# Reshaping a minibinder around a target tryptophan

A tryptophan in a loop is the most distinctive residue of this site on a YdhG-like domain-containing protein from Rhodobacterales. The site also offers lysines, arginines and a polar patch of threonines, serine and histidine.

Target sequence: MNSPPPPPEVAAAYAALATQARLLDLRDLIFAAAEATDTGPLTETLKWGQPSFLPAKKAGTTLRLGEDASAPTLFVPCSTNLLDRYRAAFPSEFTYSGARAVHLPAEGPFPDAAFQQIAAMALTYHRDKRR

Starting binder, 83 residues: QDDVEEAYERVMQLLEEFEAEIAGIEDDEARRQARKLLRLMREALRKMRKSSAHMSDRERLKHIKQFRRDMMDEIEEFYRDLQ

Folding the sequences together gives this model.
């Protein structure tokens, strides 16, 4: 089933980005990850002017979509170990920089399953720590 | 004017309070990550201040208030994610 429409100001933020089409596909994968993990509703809003996905605070942590180095990019909070976990699980599917950036293919074949998994890991970050 | 400068001063004070809290973080990696976050937020503040310099006081206050919300949310999330 299709993702809910983004709030108007978030839709405007996607429209201002050069890789909007890819980012909207990624948005759908993020909502699919939330559904698959049963982590409750996602709040979609702007943080730092970028589309952001806020799970229930006891379940996970914030995902943010944007562009960096001319590529669609997923940002995760720098205080997590998510980037380390992503690099261990998907060393060749994505490019990682700094403490928070996952650079994503702008065009061509996309590793949907890998992306949905890295999104799921953030959306369940706190739930996973309780296990 | 005064309202805009007060709003900036309030944001600066909150960043100084976060900086002081960072000194008390025992875990070396967590402390380094907190310092990086502080540095990024200070850079973002400088950029927002420059990019809004031509705007009316009303618009500048809107940007400062949004920045403050994003900043406080990020700091709260940082501590929550360390748990």
């Amino acid at each position: 089933m299709n993702s809910p429409p983004p709030p108007p100001e978030v839709a405007a933020a996607y429209a201002a980005l050069a890789t909007q089409a890819r980012l909207l596909d990624l948005r759908d994968l993020i909502f699919a990850a939330a559904e698959a993990t049963d982590t409750g509703p996602l709040t979609e809003t702007l943080k730092w002017g970028q589309p952001s996905f806020l799970p229930a605070k006891k379940a996970g942590t914030t995902l943010r979509l944007g562009e960096d180095a001319s590529a669609p990019t997923l940002f995760v909070p720098c205080s997590t170990n998510l980037l380390d976990r992503y690099r261990a699980a998907f060393p060749s599917e994505f490019t990682y920089s700094g403490a928070r950036a996952v650079h994503l293919p702008a065009e061509g074949p996309f590793p949907d399953a890998a992306f949905q998994q890295i999104a799921a890991m953030a959306l369940t970050y706190h739930r996973d720590k309780r296990r | 004017q005064d309202d805009v400068e007060e709003a900036y001063e309030r944001v600066m004070q909150l960043l100084e309070e976060f900086e002081a809290e960072i000194a008390g973080i025992e875990d070396d990696e967590a402390r380094r990550q907190a310092r990086k976050l502080l540095r990024l937020m200070r850079e973002a503040l400088r950029k927002m201040r420059k990019s809004s310099a031509h705007m009316s006081d009303r618009e500048r206050l809107k940007h400062i208030k949004q920045f403050r919300r994003d900043m406080m949310d990020e700091i709260e999330e940082f501590y929550r994610d360390l748990q």

The binder initially engages mainly through helix 3. Its F67, D70 and E74 meet that tryptophan, W48, while its E77 and D81 hydrogen bond to the polar patch. All structures and binding effects here are computed, so experiments might tell a different story. Each mutant is compared with the parent sequence, the best design so far, and only improvements carry forward.

## L to F at position 40

According to the prediction, F40 makes the binder better at holding the target. The leucine, on helix 2, has no lasting contact, whereas phenylalanine rests against target W48. Pairing aromatic rings probably buries more nonpolar surface. This mutant becomes the parent sequence.

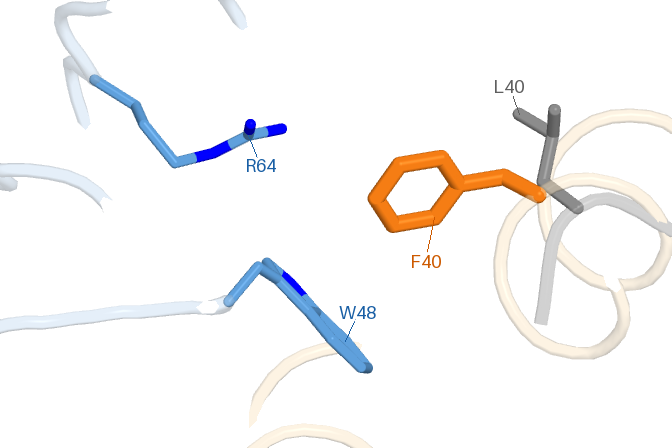
L to F at position 40, with the old side chain gray, the new one orange, and target W48 and R64 blue. Throughout, dashed lines are the polar contacts of just the one model drawn; the text goes by what most predictions agree on, which may be fewer bonds.

## R to W at position 80

Honestly, the W80 mutant looks like a wash in the model. On helix 3, tryptophan removes a positive charge beside target K57 and hydrogen bonds to that residue's backbone and to target H126. These attractive contacts bring no evident benefit, so R80 stays.

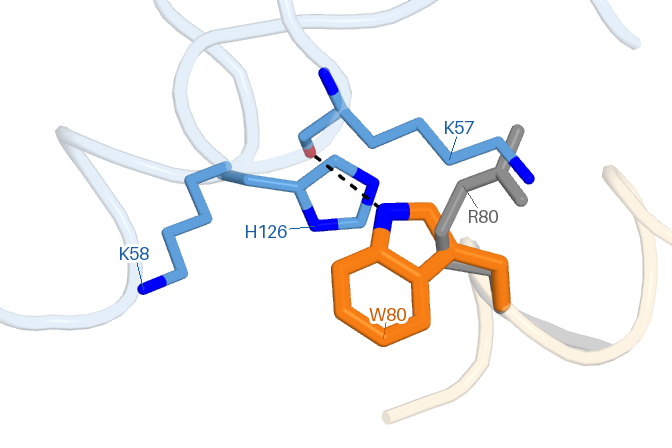
R to W at position 80, with target K57 and H126.

## E to D at position 77

The thing to know about D77 is that it weakens the predicted interaction. Glutamate on helix 3 hydrogen bonds to target T61 and T62, including the latter's backbone. Aspartate, one carbon shorter, only grazes target T62 and S79, suggesting that reach matters.

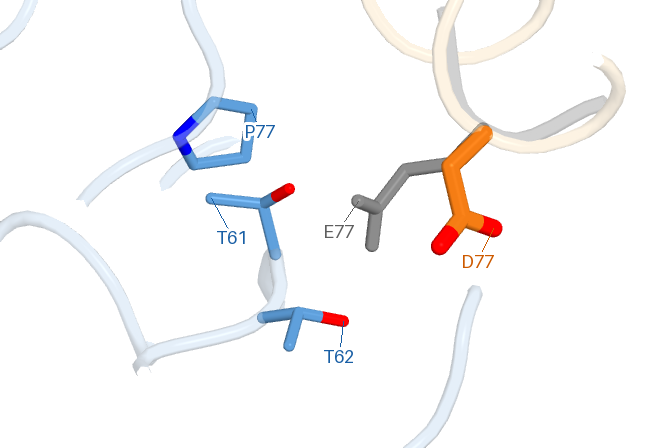
E to D at position 77, with target T61 and T62.

## F to Y at position 40, E to I at position 76

The prediction has Y40 with I76 holding the target less well. Tyrosine keeps target W48 and adds target R100, while isoleucine on helix 3 gives up a salt bridge to target K57. Either change could be responsible.

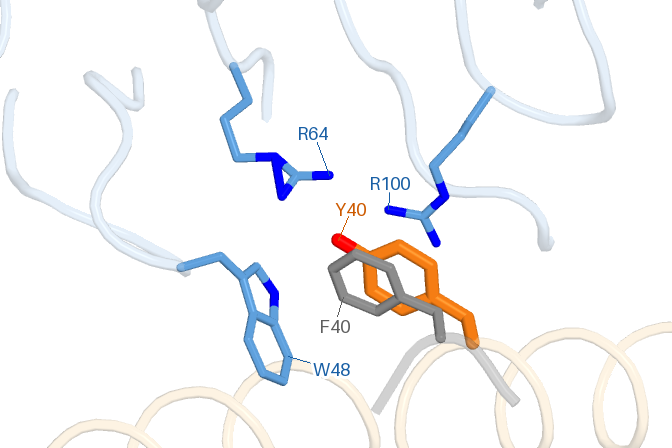
F to Y at position 40, with target W48 and R100.

## A to Q at position 44, D to N at position 81

The mutant with Q44 and N81 looks like an improvement in the model. Glutamine on helix 2 lies against target W48, as alanine does. Asparagine keeps the hydrogen bonds to target T61, H126 and K129, adds one to S79, and touches Y125. Its amide can donate hydrogen bonds as well as accept them, which may suit this patch, though neither change is tested alone. Both carry forward.

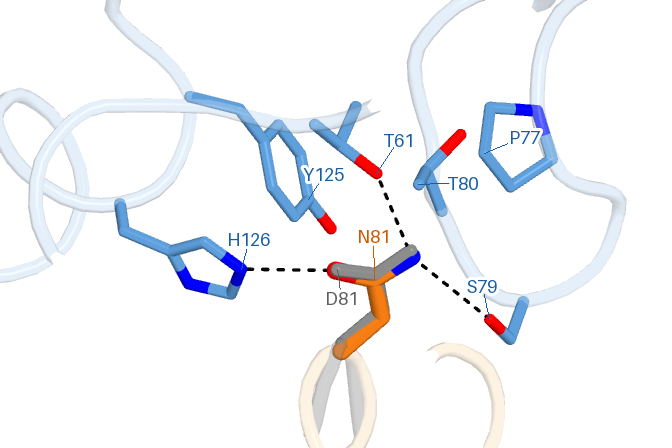
D to N at position 81, with target T61, S79, Y125 and H126.

## M to E at position 41, M to F at position 71

What matters about E41 with F71 is that the pair greatly weakens predicted binding. In the parent sequence, M41 on helix 2 leans on target W48 and M71 on helix 3 skims it. The mutant cannot be placed reliably, so buried charge or crowding is only a guess.

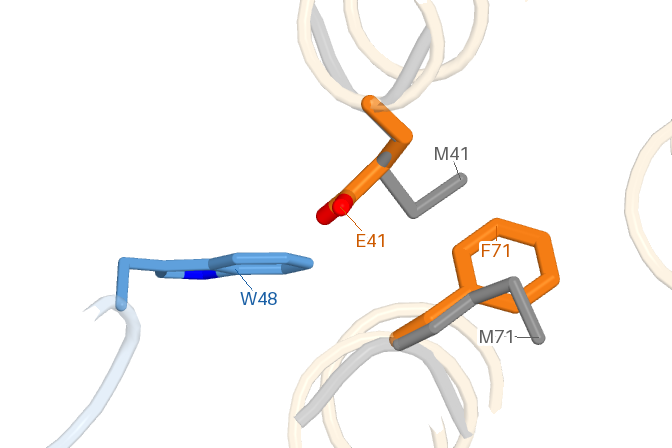
M to E at position 41 and M to F at position 71, overlaid on the parent sequence's pose beside target W48.

## D to E at position 70

According to the prediction, E70 loosens the binder's hold. Both acids sit against target K47 and W48 and hydrogen bond to the W48 backbone, so the contacts do not explain the loss.

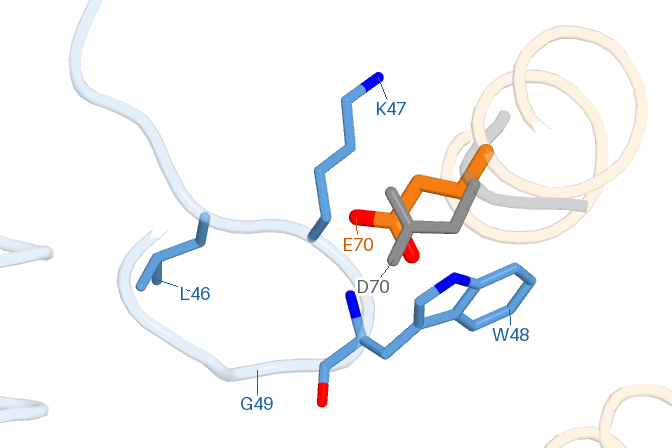
D to E at position 70, with target K47 and W48.

## A to H at position 30, Q to A at position 33, L to F at position 37

Honestly, this helix 2 mutant looks like a step backward in the model. Position 30 stays out of contact, A33 only brushes target C78, and F37 presses more fully on C78 than leucine does. No clear cause emerges.

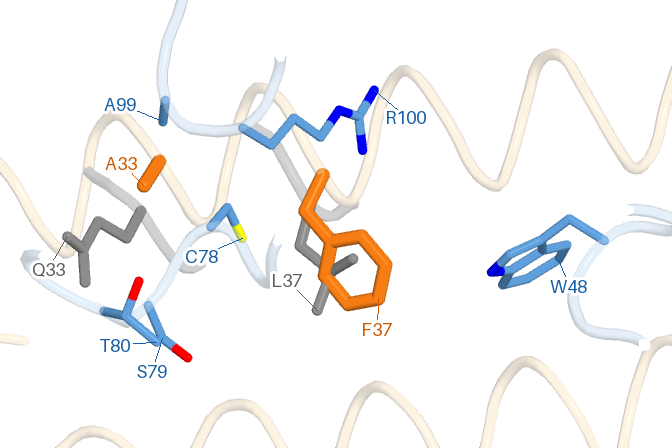
L to F at position 37 and Q to A at position 33, with target C78 and R100.

## F to Y at position 40, F to Y at position 67

The thing to know about Y40 with Y67 is that predicted binding stays about the same. Both rings still meet target W48, although position 40 loses target R100. Together, the added hydroxyls seem tolerated.

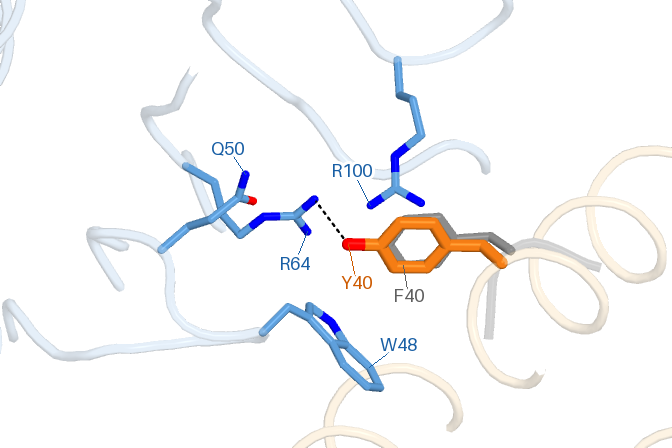
F to Y at position 40, with target W48 and R100.

## E to L at position 77

By the prediction, L77 makes the binder far worse at holding the target. Leucine touches target T62 but cannot make glutamate's hydrogen bonds. Taken with the aspartate result, this suggests the position needs both polarity and length.

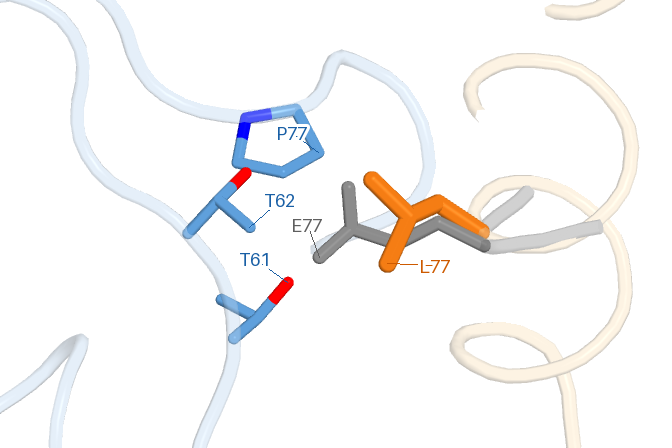
E to L at position 77, with target T61 and T62.

## E to H at position 76

The H76 mutant looks like a wash in the calculation. Histidine loses the salt bridge to target K57 and finds no stable replacement, so that charge pair appears dispensable.

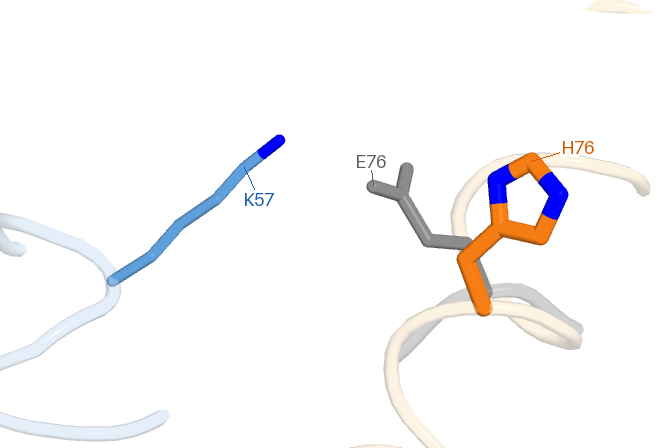
E to H at position 76, with target K57.

## M to L at position 41, D to L at position 70

The point about L41 with L70 is that they weaken the modelled interaction. Both leucines still touch target W48, but position 70 loses its hydrogen bond to that backbone, and binder F40 loses target R100. The missing bond is a plausible cause, though the changes are not separated here.

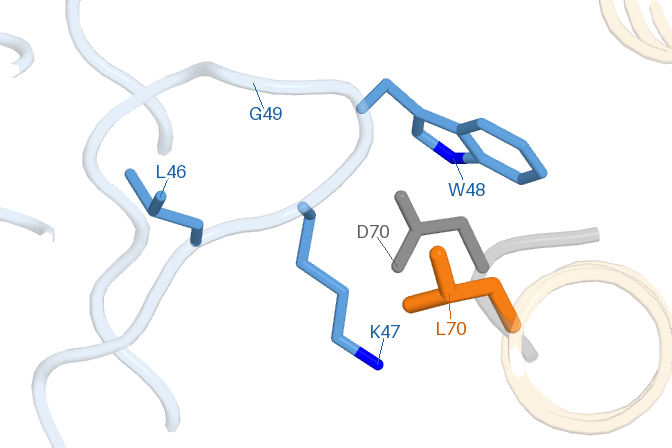
D to L at position 70, with target K47 and W48.

## E to D at position 74

According to the prediction, D74 leaves the binder no better or worse at holding the target. The shorter acid keeps its hydrogen bond and packing with target W48, while its salt bridge moves from target R100 to R64. One arginine may substitute for the other.

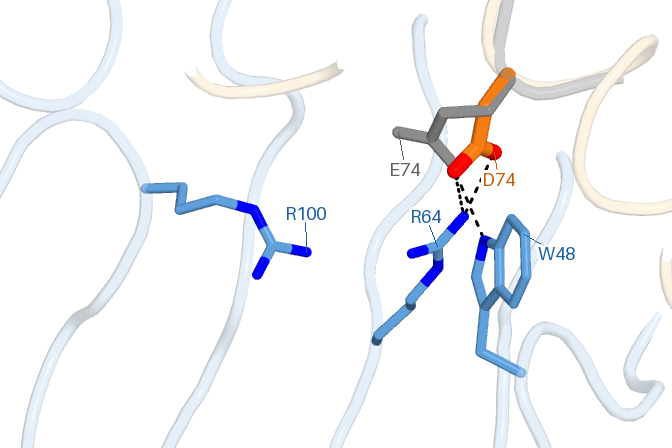
E to D at position 74, with target W48, R64 and R100.

## Q to A at position 33, K to Y at position 36, F to V at position 67

Honestly, the mutant with A33, Y36 and V67 looks like an improvement in the model. On helix 2, lysine makes no persistent contact, but tyrosine lies against target C78, A99 and R100 and hydrogen bonds to R100. Binder A33 settles onto C78, which glutamine only grazes. Valine largely withdraws from target W48, while binder M71 now rests against it.

Tyrosine's ring and hydroxyl offer an appealing explanation, but the credit belongs to the trio. All three join the parent sequence.

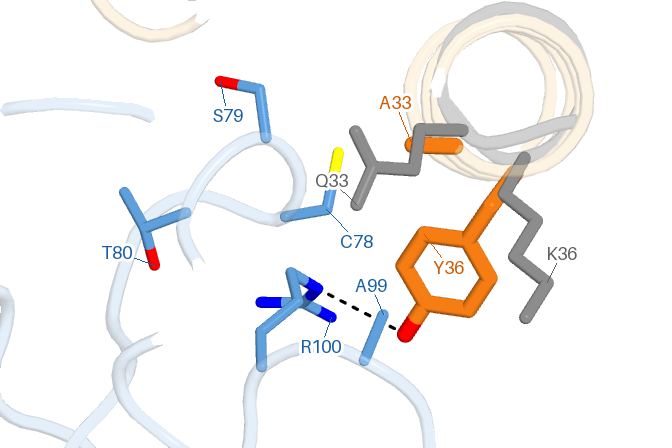
Q to A at position 33 and K to Y at position 36, with target C78, A99 and R100.

## R to Y at position 80

The thing to know about Y80 is that it leaves predicted binding essentially alone. Tyrosine removes the like-charge pairing and contacts target K57 and H126, while binder N81 loses target Y125. As with tryptophan, a ring here brings no net gain.

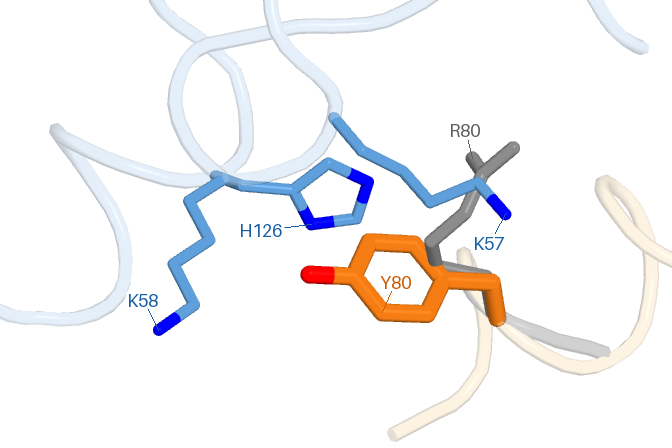
R to Y at position 80, with target K57 and H126.

## E to G at position 6, E to S at position 74, R to Y at position 80

The prediction has G6, S74 and Y80 together worsening the binder's hold. Position 6, on helix 1, is outside the interface, and Y80 again meets target K57 and H126. Serine keeps the hydrogen bond to target W48 but loses the packing, and binder E77 loses its bond to target T61. Since Y80 alone is neutral, suspicion falls on the small serine or on glycine, which tends to destabilize helices.

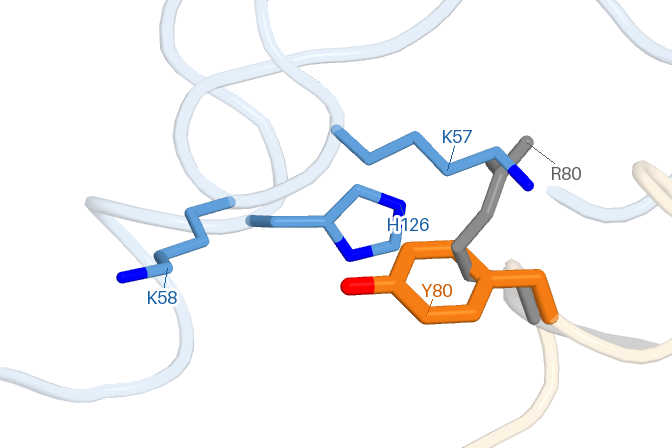
R to Y at position 80, with target K57, K58 and H126.

## M to A at position 71, R to Y at position 80

The mutant with A71 and Y80 looks like a wash in the model. Alanine scarcely reaches target W48, and tyrosine again contacts target K57 and H126. Methionine's packing on W48 therefore seems to contribute little.

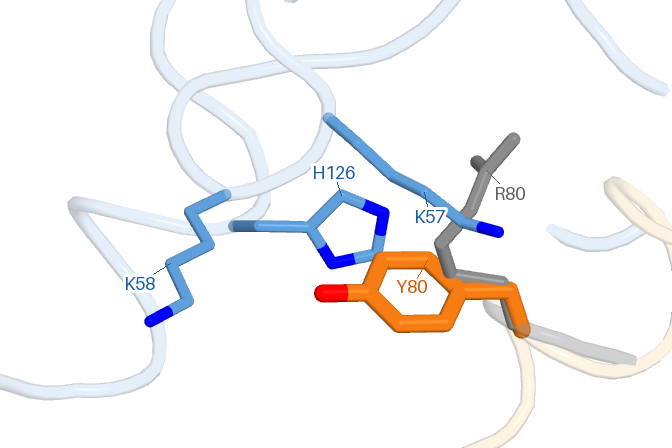
R to Y at position 80, beside target K57 and H126.

## Q to V at position 44, D to L at position 70, N to I at position 81

What matters about V44, L70 and I81 is that together they sharply weaken predicted binding. Hydrocarbon replaces polar groups facing target W48 and the polar patch. Lost hydrogen bonds are a reasonable suspicion, but there is no trustworthy bound structure to inspect.

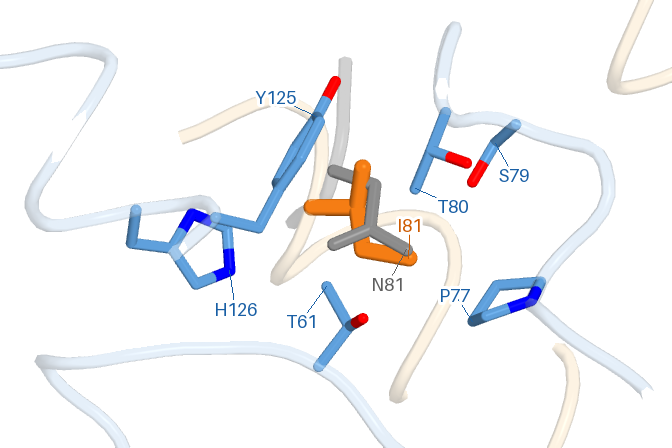
N to I at position 81, with target T61, S79 and H126.

## D to L at position 70

According to the prediction, L70 alone makes the binder worse at holding the target. Leucine stays against target K47 and W48 but forfeits the backbone hydrogen bond. Binder M41 also loses W48, and binder F78 its bond to target S79. Since glutamate keeps the W48 bond and still fares worse, aspartate's exact geometry probably matters too.

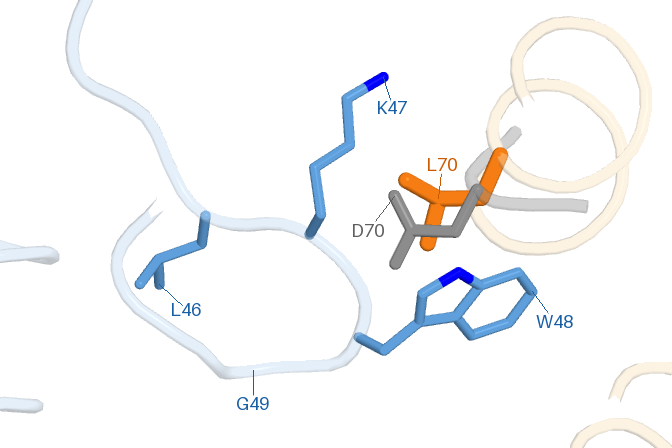
D to L at position 70, beside target K47 and W48.

## The final design

The best design is the parent sequence carrying A33, Y36, F40, Q44, V67 and N81. It is predicted to bind far better than the start, with a confidently modelled interface.

Final sequence: QDDVEEAYERVMQLLEEFEAEIAGIEDDEARRAARYLLRFMREQLRKMRKSSAHMSDRERLKHIKQVRRDMMDEIEEFYRNLQ

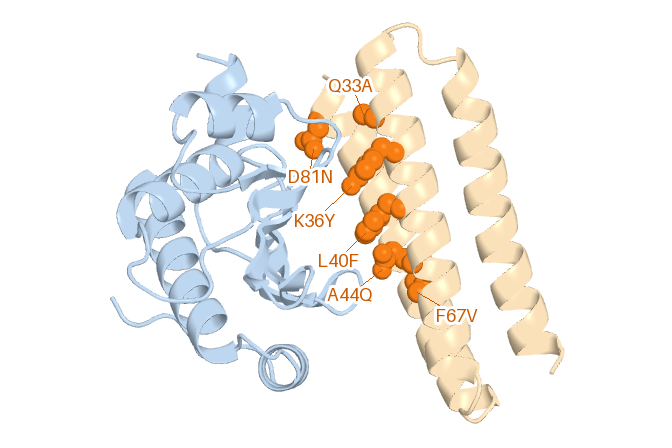
The whole final complex, with the target pale blue, the binder pale orange, and side chains that differ from the start as orange spheres.

## What this target wants

The predictions favor surrounding target W48 from two helices, with an aromatic ring at binder position 40, aspartate at 70 to meet the backbone, and either acid at 74. At the polar patch, they favor glutamate at 77 reaching target T61 and T62. Asparagine at 81 is favored together with Q44, and tyrosine at 36, facing target C78 and R100, together with A33 and V67.

Binder positions 76 and 80 look permissive, and 71 appears to tolerate alanine. The predictions argue against shortening E77, lengthening D70, or replacing either with leucine. They also strongly disfavor pairing E41 with F71, or making positions 44, 70 and 81 nonpolar together.